Designing a minibinder against a putative Xre family DNA binding protein from Gordonia

How does a helical binder grip a surface where an exposed phenylalanine and small alanines lie among charged side chains and backbone groups? The greasy parts favor burial, while the polar parts need partners in exchange for the water they lose. That is the problem an 87-residue minibinder faces on this target, a putative Xre family DNA binding protein from Gordonia.

Target sequence: MPDRVRGSLEWDTYAFSFGHRLATVRRERGLSQEALAFASGMHRNQVSNLERGVSNREPGISDPLLSTVYRLARALNVPPSYLLPDIDQAVQERSPEQGRMSRSRG

Starting binder sequence: SSSSLSSSERRRLILKMKKQMAKIYKIAIKLKEAKEAGASEAEIDRLWNELDNALRELRKLQAQGGGDPEAESIVKKVQEFLIKLFQ

Structure prediction before any mutation:
């Protein structure tokens, strides 16, 4: 597997879905982005970027650490599965466009 | 700064942080009560702005502590309070 395959259509969809789910749960709990950031030990800009599915690092698409997901889930008092898209679905094939590690072409 | 705080500077900082924590608790409870009472969206937004500002001030004070355990403990208490209050 490549180190990261961000910027592909399939991967971008996971990032955007995570952000949407994060924002939805946060609003349901009645928290501002600042309050969630404080409760989870993050900066507000990190929460904002995650909710938008973006990153200040190339390729500009968010990819939170597992620990980040768990900190957010704890702060929101939900299971981490509430934040993760498609947890009951087979992981879709990643686009080869952004892969750093080559695989044989099939 | 890079230097550690004197004992008296540390004590003053901790006192400021405890006062800020009390302010945060008061605003957060007022916000929860306002939501339960069906206050206007404008009043709810105003209270959120107050709470957010108060949280940012506590974070500034925390930074002055340079990792001081008592300062960090205060921040943790506020984190736990917010998690419980807005469940």
């Amino acid at each position: 597997m490549p180190d990261r395959v961000r910027g592909s259509l399939e991967w971008d969809t996971y990032a955007f879905s995570f952000g949407h789910r994060l924002a939805t749960v946060r609003r349901e709990r009645g928290l501002s982005q600042e309050a969630l950031a404080f409760a989870s030990g993050m900066h507000r800009n990190q929460v904002s970027n995650l909710e938008r599915g973006v990153s200040n690092r190339e390729p500009g698409i968010s990819d939170p650490l597992l620990s980040t997901v768990y900190r957010l889930a704890r702060a929101l008092n939900v299971p981490p599965s509430y934040l993760l898209p498609d947890i009951d679905q087979a992981v879709q094939e990643r686009s080869p466009e952004q892969g750093r590690m080559s695989r044989s072409r099939g | 700064s890079s230097s550690s705080l004197s004992s008296s500077e540390r004590r003053r900082l901790i006192l400021k942080m405890k006062k800020q924590m009390a302010k945060i608790y008061k605003i957060a409870i007022k916000l929860k009560e306002a939501k339960e009472a069906g206050a206007s969206e404008a009043e709810i937004d105003r209270l959120w702005n107050e709470l957010d500002n108060a949280l940012r001030e506590l974070r500034k004070l925390q930074a002055q502590g340079g990792g001081d355990p008592e300062a960090e403990s205060i921040v943790k208490k506020v984190q736990e309070f917010l998690i419980k209050l807005f469940q």

All structures here are predicted, and every effect on binding is computed from them, not measured. Each variant is made from the best design so far and compared with it.

1. Problem: Binder Leu55, in helix 2, rests against target Ala35 and Phe38. Does the binder attach better after Leu55 to Val? Solution: No, it is predicted to attach less well, so leucine stays. The variant cannot be placed reliably on the target. Valine is shorter and less suited to a helix, so it probably covers this greasy patch poorly.

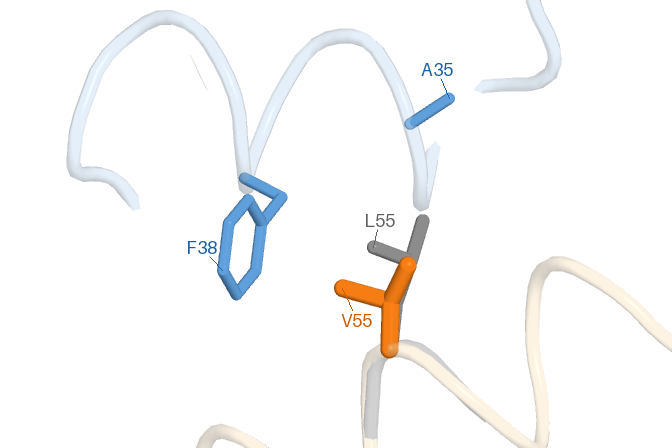
Binder Leu55 to Val, laid onto the earlier pose by target Ala35 and Phe38, with the old side chain gray, the new one orange and target residues blue. In every panel, a dashed line is a polar contact in that particular model; the description keeps to bonds found in a majority of the models.

2. Problem: Binder Glu9 and Leu15, in helix 1, have no lasting contact with the target. If only improved binding counts, does Glu9 to Ser with Leu15 to Glu qualify? Solution: It qualifies; predicted binding goes up, and both mutations are carried forward. Neither new residue steadily touches the target, so contacts do not explain the gain, and neither mutation can be credited alone.

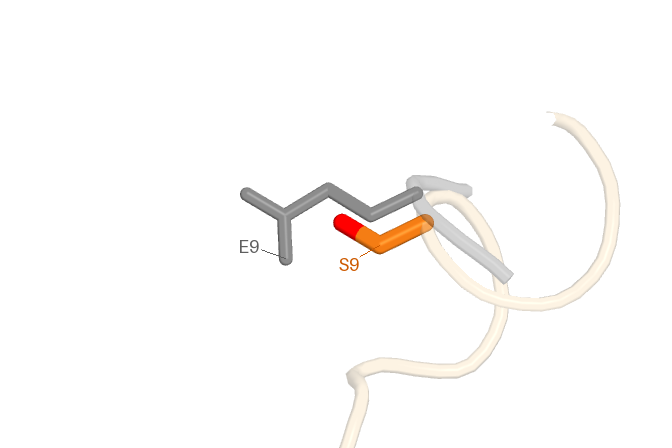
Binder Glu9 to Ser, with no target residue near enough to draw.

3. Problem: Binder Glu80, in helix 3, forms a salt bridge with target Arg74. How is binding affected by Glu80 to Phe? Solution: Very negatively, in the prediction, and no dependable binding arrangement emerges. Phenylalanine cannot supply the negative charge that complements the arginine, which likely accounts for some of the loss.

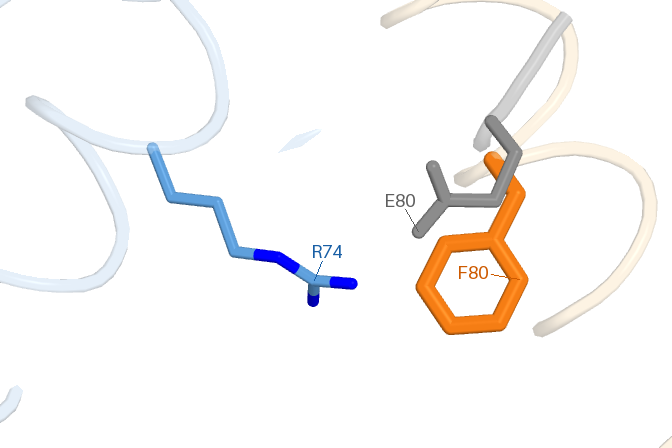
Binder Glu80 to Phe, with target Arg74.

4. Problem: Binder Arg59, in helix 2, makes a salt bridge with target Glu34, lies against Phe38 and hydrogen bonds to the Met42 backbone. Does Arg59 to Lys make the binder attach better? Solution: No, it is expected to attach less well, and its placement becomes uncertain. Lysine keeps the charge but lacks arginine's broad hydrogen-bonding head, which may matter in this version of the binder.

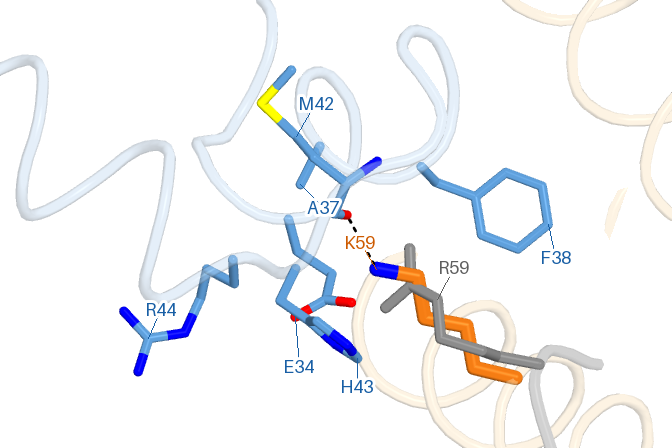
Binder Arg59 to Lys, near target Glu34, Phe38 and Met42.

5. Problem: Binder Trp48, in helix 2, covers target Gly30, Leu31, Ser32 and Ala35. Does Trp48 to Phe qualify as an improvement? Solution: It does; computed binding rises, and Phe48 joins the best design so far. The smaller ring gives up Ala35 but still covers the three loop residues, while binder Lys35 now also leans on target Gly30. A less bulky aromatic may let the binder settle better against this loop.

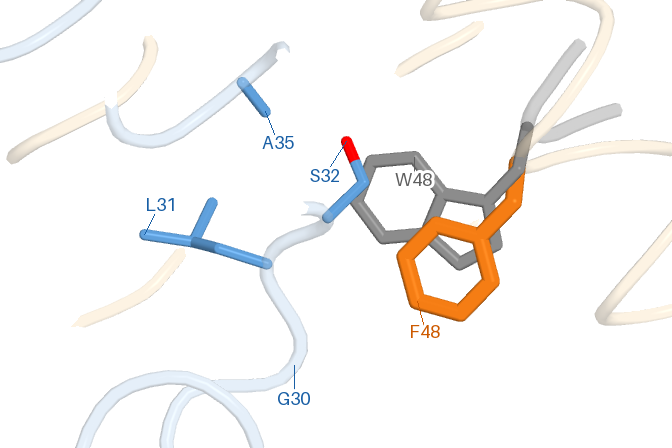
Binder Trp48 to Phe, with target Gly30, Leu31, Ser32 and Ala35.

6. Problem: Binder Leu82, in helix 3, touches target Phe38. What does Leu82 to Arg do to binding? Solution: It greatly weakens predicted binding. The binder takes a different pose, in which Arg82 hydrogen bonds to target Thr13 and lies against Phe16. Burying a charge beside the Phe38 ring is probably too costly for the earlier arrangement to survive.

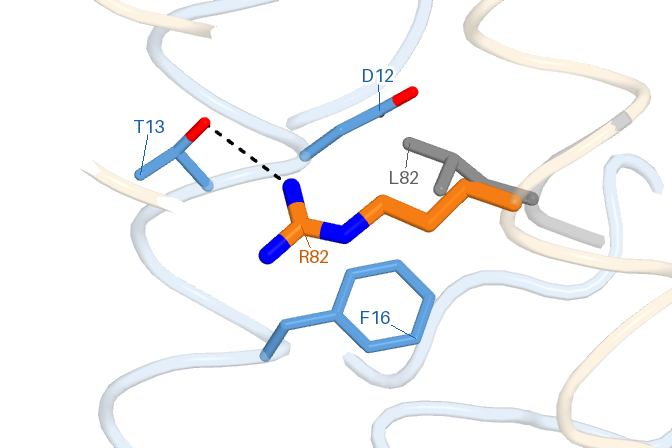
Binder Leu82 to Arg, with the old binder laid onto the new pose near target Asp12, Thr13 and Phe16.

7. Problem: Binder Arg56, in helix 2, pairs its charge with target Glu34. Is attachment better after Arg56 to Ile? Solution: No, it is modelled about as before, and arginine stays. Isoleucine still touches Glu34 but cannot form the salt bridge. That bridge seems dispensable, perhaps because binder Arg59 also pairs with the same glutamate.

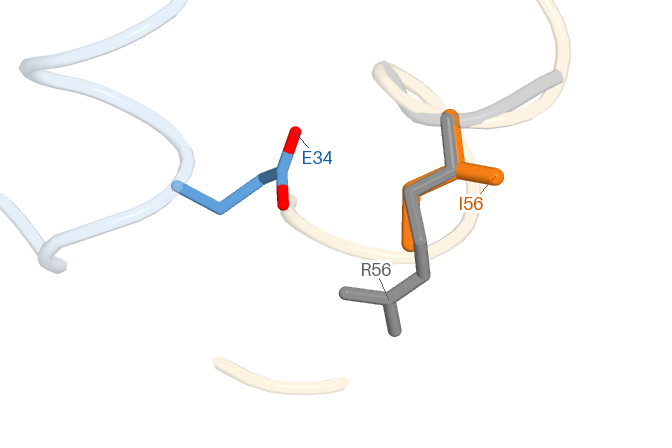
Binder Arg56 to Ile, with target Glu34.

8. Problem: Binder Arg59 still reaches target Glu34, Phe38 and the Met42 backbone. With room only for stronger binders, does Arg59 to His qualify? Solution: It doesn't; predicted binding falls sharply, leaving no trustworthy pose. Histidine is short and mostly uncharged, so it probably supplies neither the reach nor the positive charge that suits this position.

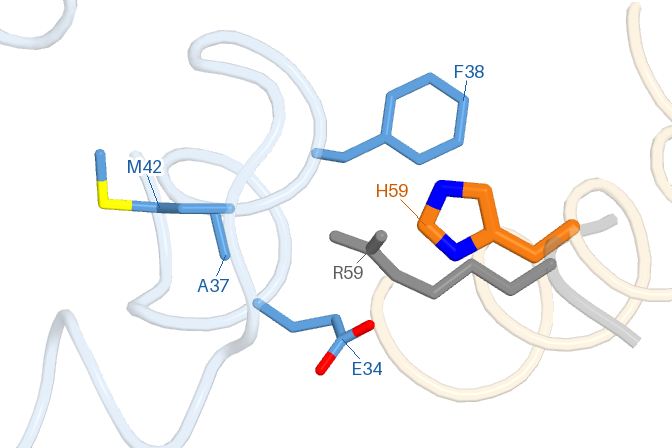
Binder Arg59 to His, with target Glu34, Ala37, Phe38 and Met42.

9. Problem: Binder Phe86, at the end of helix 3, sits against target Gly30 and Leu31. How is binding affected by Phe86 to His? Solution: It isn't, really, as computed, and phenylalanine is kept. The pose changes, however, with His86 touching target Phe16 and using its own backbone to hydrogen bond to target Arg52. The similar outcome therefore does not show that histidine can do phenylalanine's job at the original site.

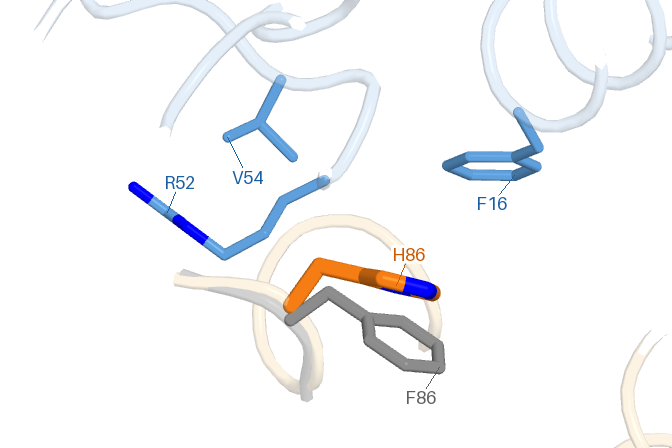
Binder Phe86 to His, with the old binder laid onto the new pose near target Phe16, Arg52 and Val54.

10. Problem: The ring of binder Phe86 lies on target Gly30 and Leu31. Does the binder hold on better after Phe86 to Ile? Solution: No, its predicted hold is far weaker. Ile86 keeps only Leu31, binder Lys35 loses its hydrogen bond and packing with target Gly30, and binder Gln79 parts from target Ala39. Greasiness alone seems insufficient here, and a branched side chain may seat the surrounding interface less well than a flat ring.

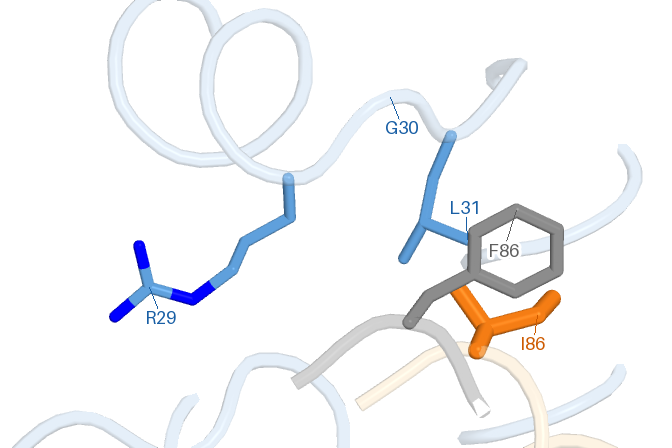
Binder Phe86 to Ile, with target Arg29, Gly30 and Leu31.

11. Problem: Binder Gln79, in helix 3, hydrogen bonds to the backbone of target Phe38 and nestles against Phe38 and Ala39. Does Gln79 to Tyr earn a place by improving binding? Solution: It doesn't; modelled binding drops steeply, and the binder finds no convincing position. The rigid ring is probably too bulky here and unable to reproduce glutamine's bond to the backbone.

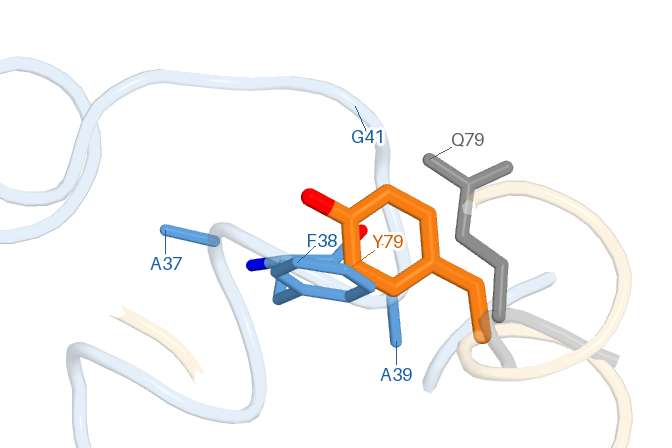
Binder Gln79 to Tyr, laid onto the earlier pose by target Ala37, Phe38, Ala39 and Gly41.

12. Problem: Binder Asp52, in helix 2, hydrogen bonds to target Ser32 and touches Glu34. How does binding respond to Asp52 to Arg? Solution: Negatively, according to the prediction. The binder shifts to another pose, where its new arginine touches target Glu10 and Tyr14, hydrogen bonds to Thr13 and forms a salt bridge with Asp86. A short hydrogen-bond acceptor likely suits Ser32 better than a long positive side chain does.

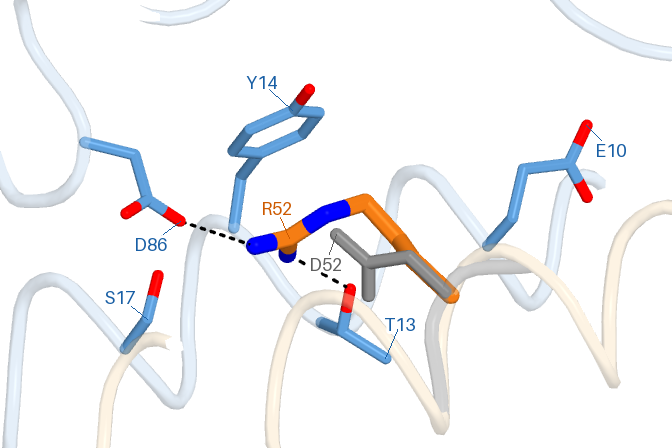
Binder Asp52 to Arg, with the old binder laid onto the new pose near target Glu10, Thr13, Tyr14 and Asp86.

13. Problem: Binder Phe48 covers target Gly30, Leu31 and Ser32. Does the binder attach better after Phe48 to Tyr? Solution: Yes, it is predicted to attach better, and Tyr48 is carried forward. Tyrosine lies on Gly30 and Ser32 and hydrogen bonds to the Gly30 backbone, though it leaves Leu31. Binder Lys35 lets go of Gly30, while binder Leu82 gains contact with target Ala39. The added hydroxyl probably lets one residue both cover the loop and satisfy its backbone.

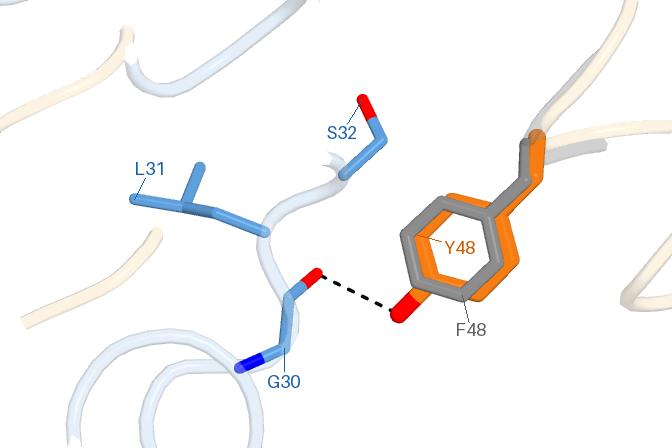
Binder Phe48 to Tyr, with target Gly30, Leu31 and Ser32.

14. Problem: Binder Leu58, in helix 2, borders target Phe38. If a variant must improve binding, does Leu58 to Gln qualify? Solution: It doesn't; computed binding is flat, and leucine remains. Glutamine touches Phe38 too. Its methylene groups may provide enough greasy surface while its amide stays within reach of water.

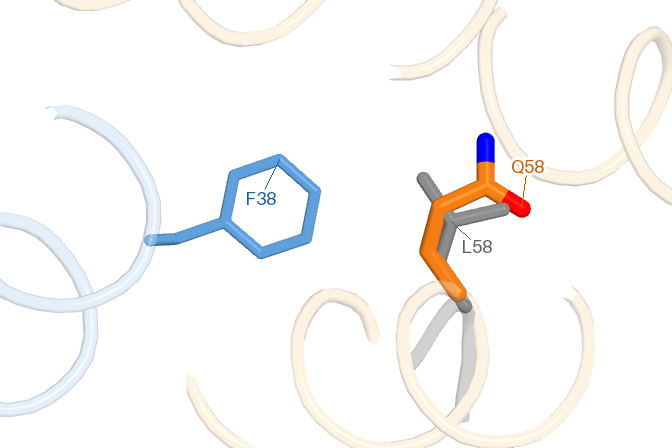
Binder Leu58 to Gln, with target Phe38.

15. Problem: Binder Arg59 retains its contacts with target Glu34, Phe38 and Met42, now in a binder carrying Tyr48. How is binding affected by Arg59 to Lys in this setting? Solution: Hardly at all, in the prediction, so arginine stays. Lysine keeps the Glu34 salt bridge and the Phe38 contact but loses the bond to Met42, and binder Leu82 slips off target Ala39. The same mutation was harmful in variant 4, so tyrosine in place of tryptophan at binder position 48 may make the Met42 bond less necessary.

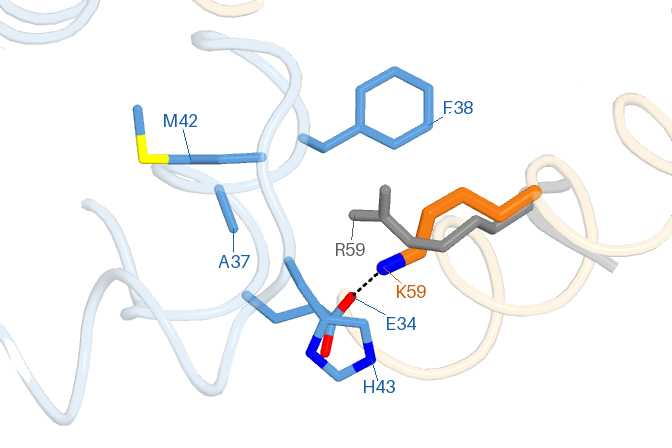
Binder Arg59 to Lys, with target Glu34, Ala37, Phe38, Met42 and His43.

16. Problem: Binder Ile83, in helix 3, rests on target Ala75. Is the binder better attached after Ile83 to Met? Solution: No, its modelled attachment is weaker. Methionine reaches target Arg74 as well as Ala75, but binder Glu80 loses its salt bridge to Arg74, and binder Leu82 loses target Ala39. The longer side chain may disturb its neighbors more than its extra contact is worth.

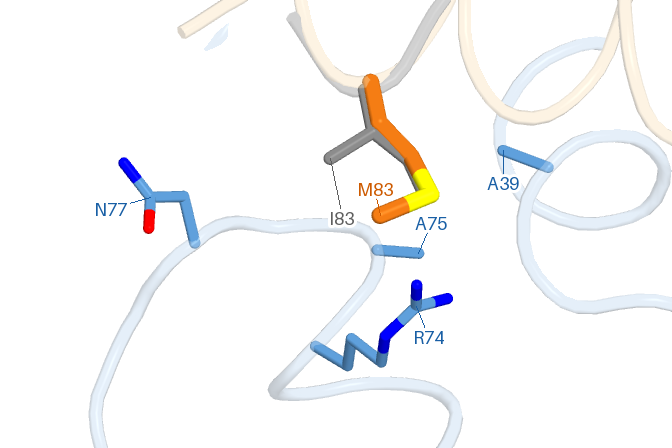
Binder Ile83 to Met, with target Ala39, Arg74, Ala75 and Asn77.

17. Problem: Binder Tyr48 holds the target loop at Gly30 and Ser32, and binder Leu82 meets target Phe38 and Ala39. Does Tyr48 to Asn with Leu82 to Ala count as an improvement? Solution: It doesn't; predicted binding goes down a long way. Neither smaller residue keeps a stable contact, and binder Phe86 loses target Gly30. Lost packing in two places is the likely cause, though each mutation's share is unknown.

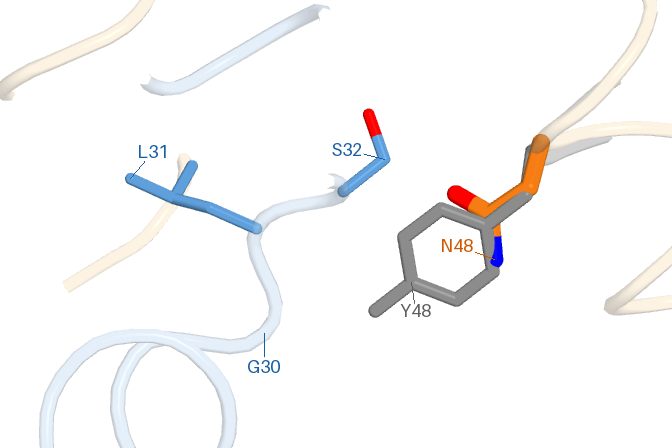
Binder Tyr48 to Asn, with target Gly30, Leu31 and Ser32.

18. Problem: Binder Tyr48 touches target Gly30 and Ser32, while binder Phe86 touches Gly30 and Leu31. How is binding affected by Tyr48 to Thr with Phe86 to His? Solution: Negatively, as modelled. Thr48 only grazes Ser32, and His86 lies against target Arg29 and Leu31, hydrogen bonding to the Arg29 backbone. Binder Lys35 regains its bond to the Gly30 backbone. These polar contacts apparently fail to replace the two larger rings, but the mutations cannot be judged separately.

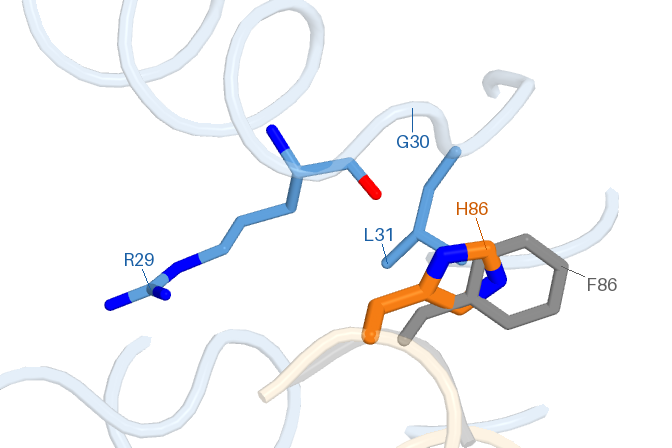
Binder Phe86 to His, with target Arg29, Gly30 and Leu31.

19. Problem: Binder Phe86 covers target Gly30 and Leu31, next to Arg29. Does the binder attach better after Phe86 to Glu? Solution: No, it is expected to attach less well. Glutamate touches Arg29 without forming a salt bridge, and the backbone of binder Ile83 gains a hydrogen bond to that arginine. Giving up the ring's cover of Gly30 and Leu31 probably costs more than these contacts return.

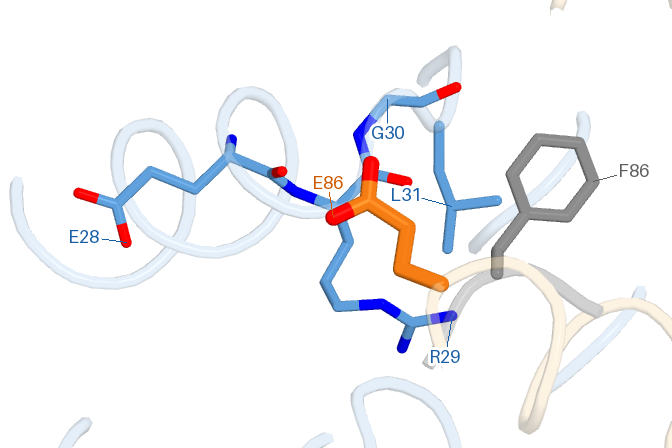
Binder Phe86 to Glu, with target Glu28, Arg29, Gly30 and Leu31.

The best design overall is variant 13, which differs from the start by Glu9 to Ser, Leu15 to Glu and Trp48 to Tyr, reached by way of Phe. It is predicted to bind far better than the starting design, and its interface is modelled with confidence.

Final binder sequence: SSSSLSSSSRRRLIEKMKKQMAKIYKIAIKLKEAKEAGASEAEIDRLYNELDNALRELRKLQAQGGGDPEAESIVKKVQEFLIKLFQ

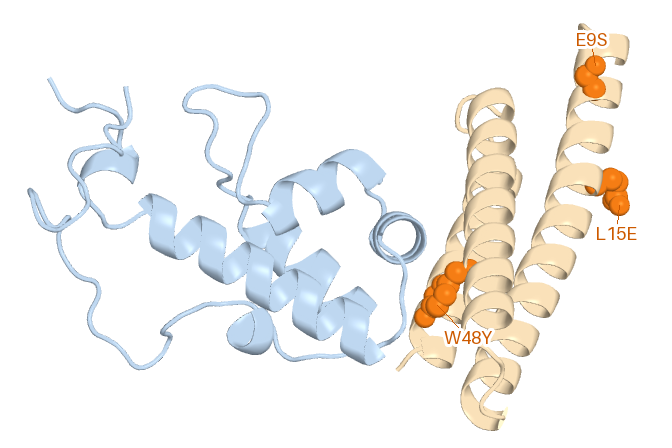
The whole final complex, with the target pale blue, the binder pale orange and the side chains that differ from the start as orange spheres.

The predictions favor a binder whose helices 2 and 3 surround target Phe38 with greasy side chains, here Leu55, Leu58, Val75, Val78 and Leu82. Position 58 tolerates glutamine, but shortening Leu55 or putting arginine at 82 is disfavored. Against the target loop from Gly30 to Ser32, they favor two aromatic rings on the binder: phenylalanine at 86, and tyrosine at 48, ahead of phenylalanine and then tryptophan.

Around this core, the favored polar pairings are binder Asp52 with target Ser32, binder Gln79 with the target Phe38 backbone, and binder Glu80 with target Arg74. Binder position 59 suits a long positive side chain facing target Glu34, most dependably arginine, whereas the charge at 56 appears optional. At binder position 83, isoleucine fares better than the longer methionine. The predictions advise against rings at 59, 79 or 80, a reversed charge at 52, and trading the aromatic cover of the target loop for smaller or charged side chains, even when new hydrogen bonds appear.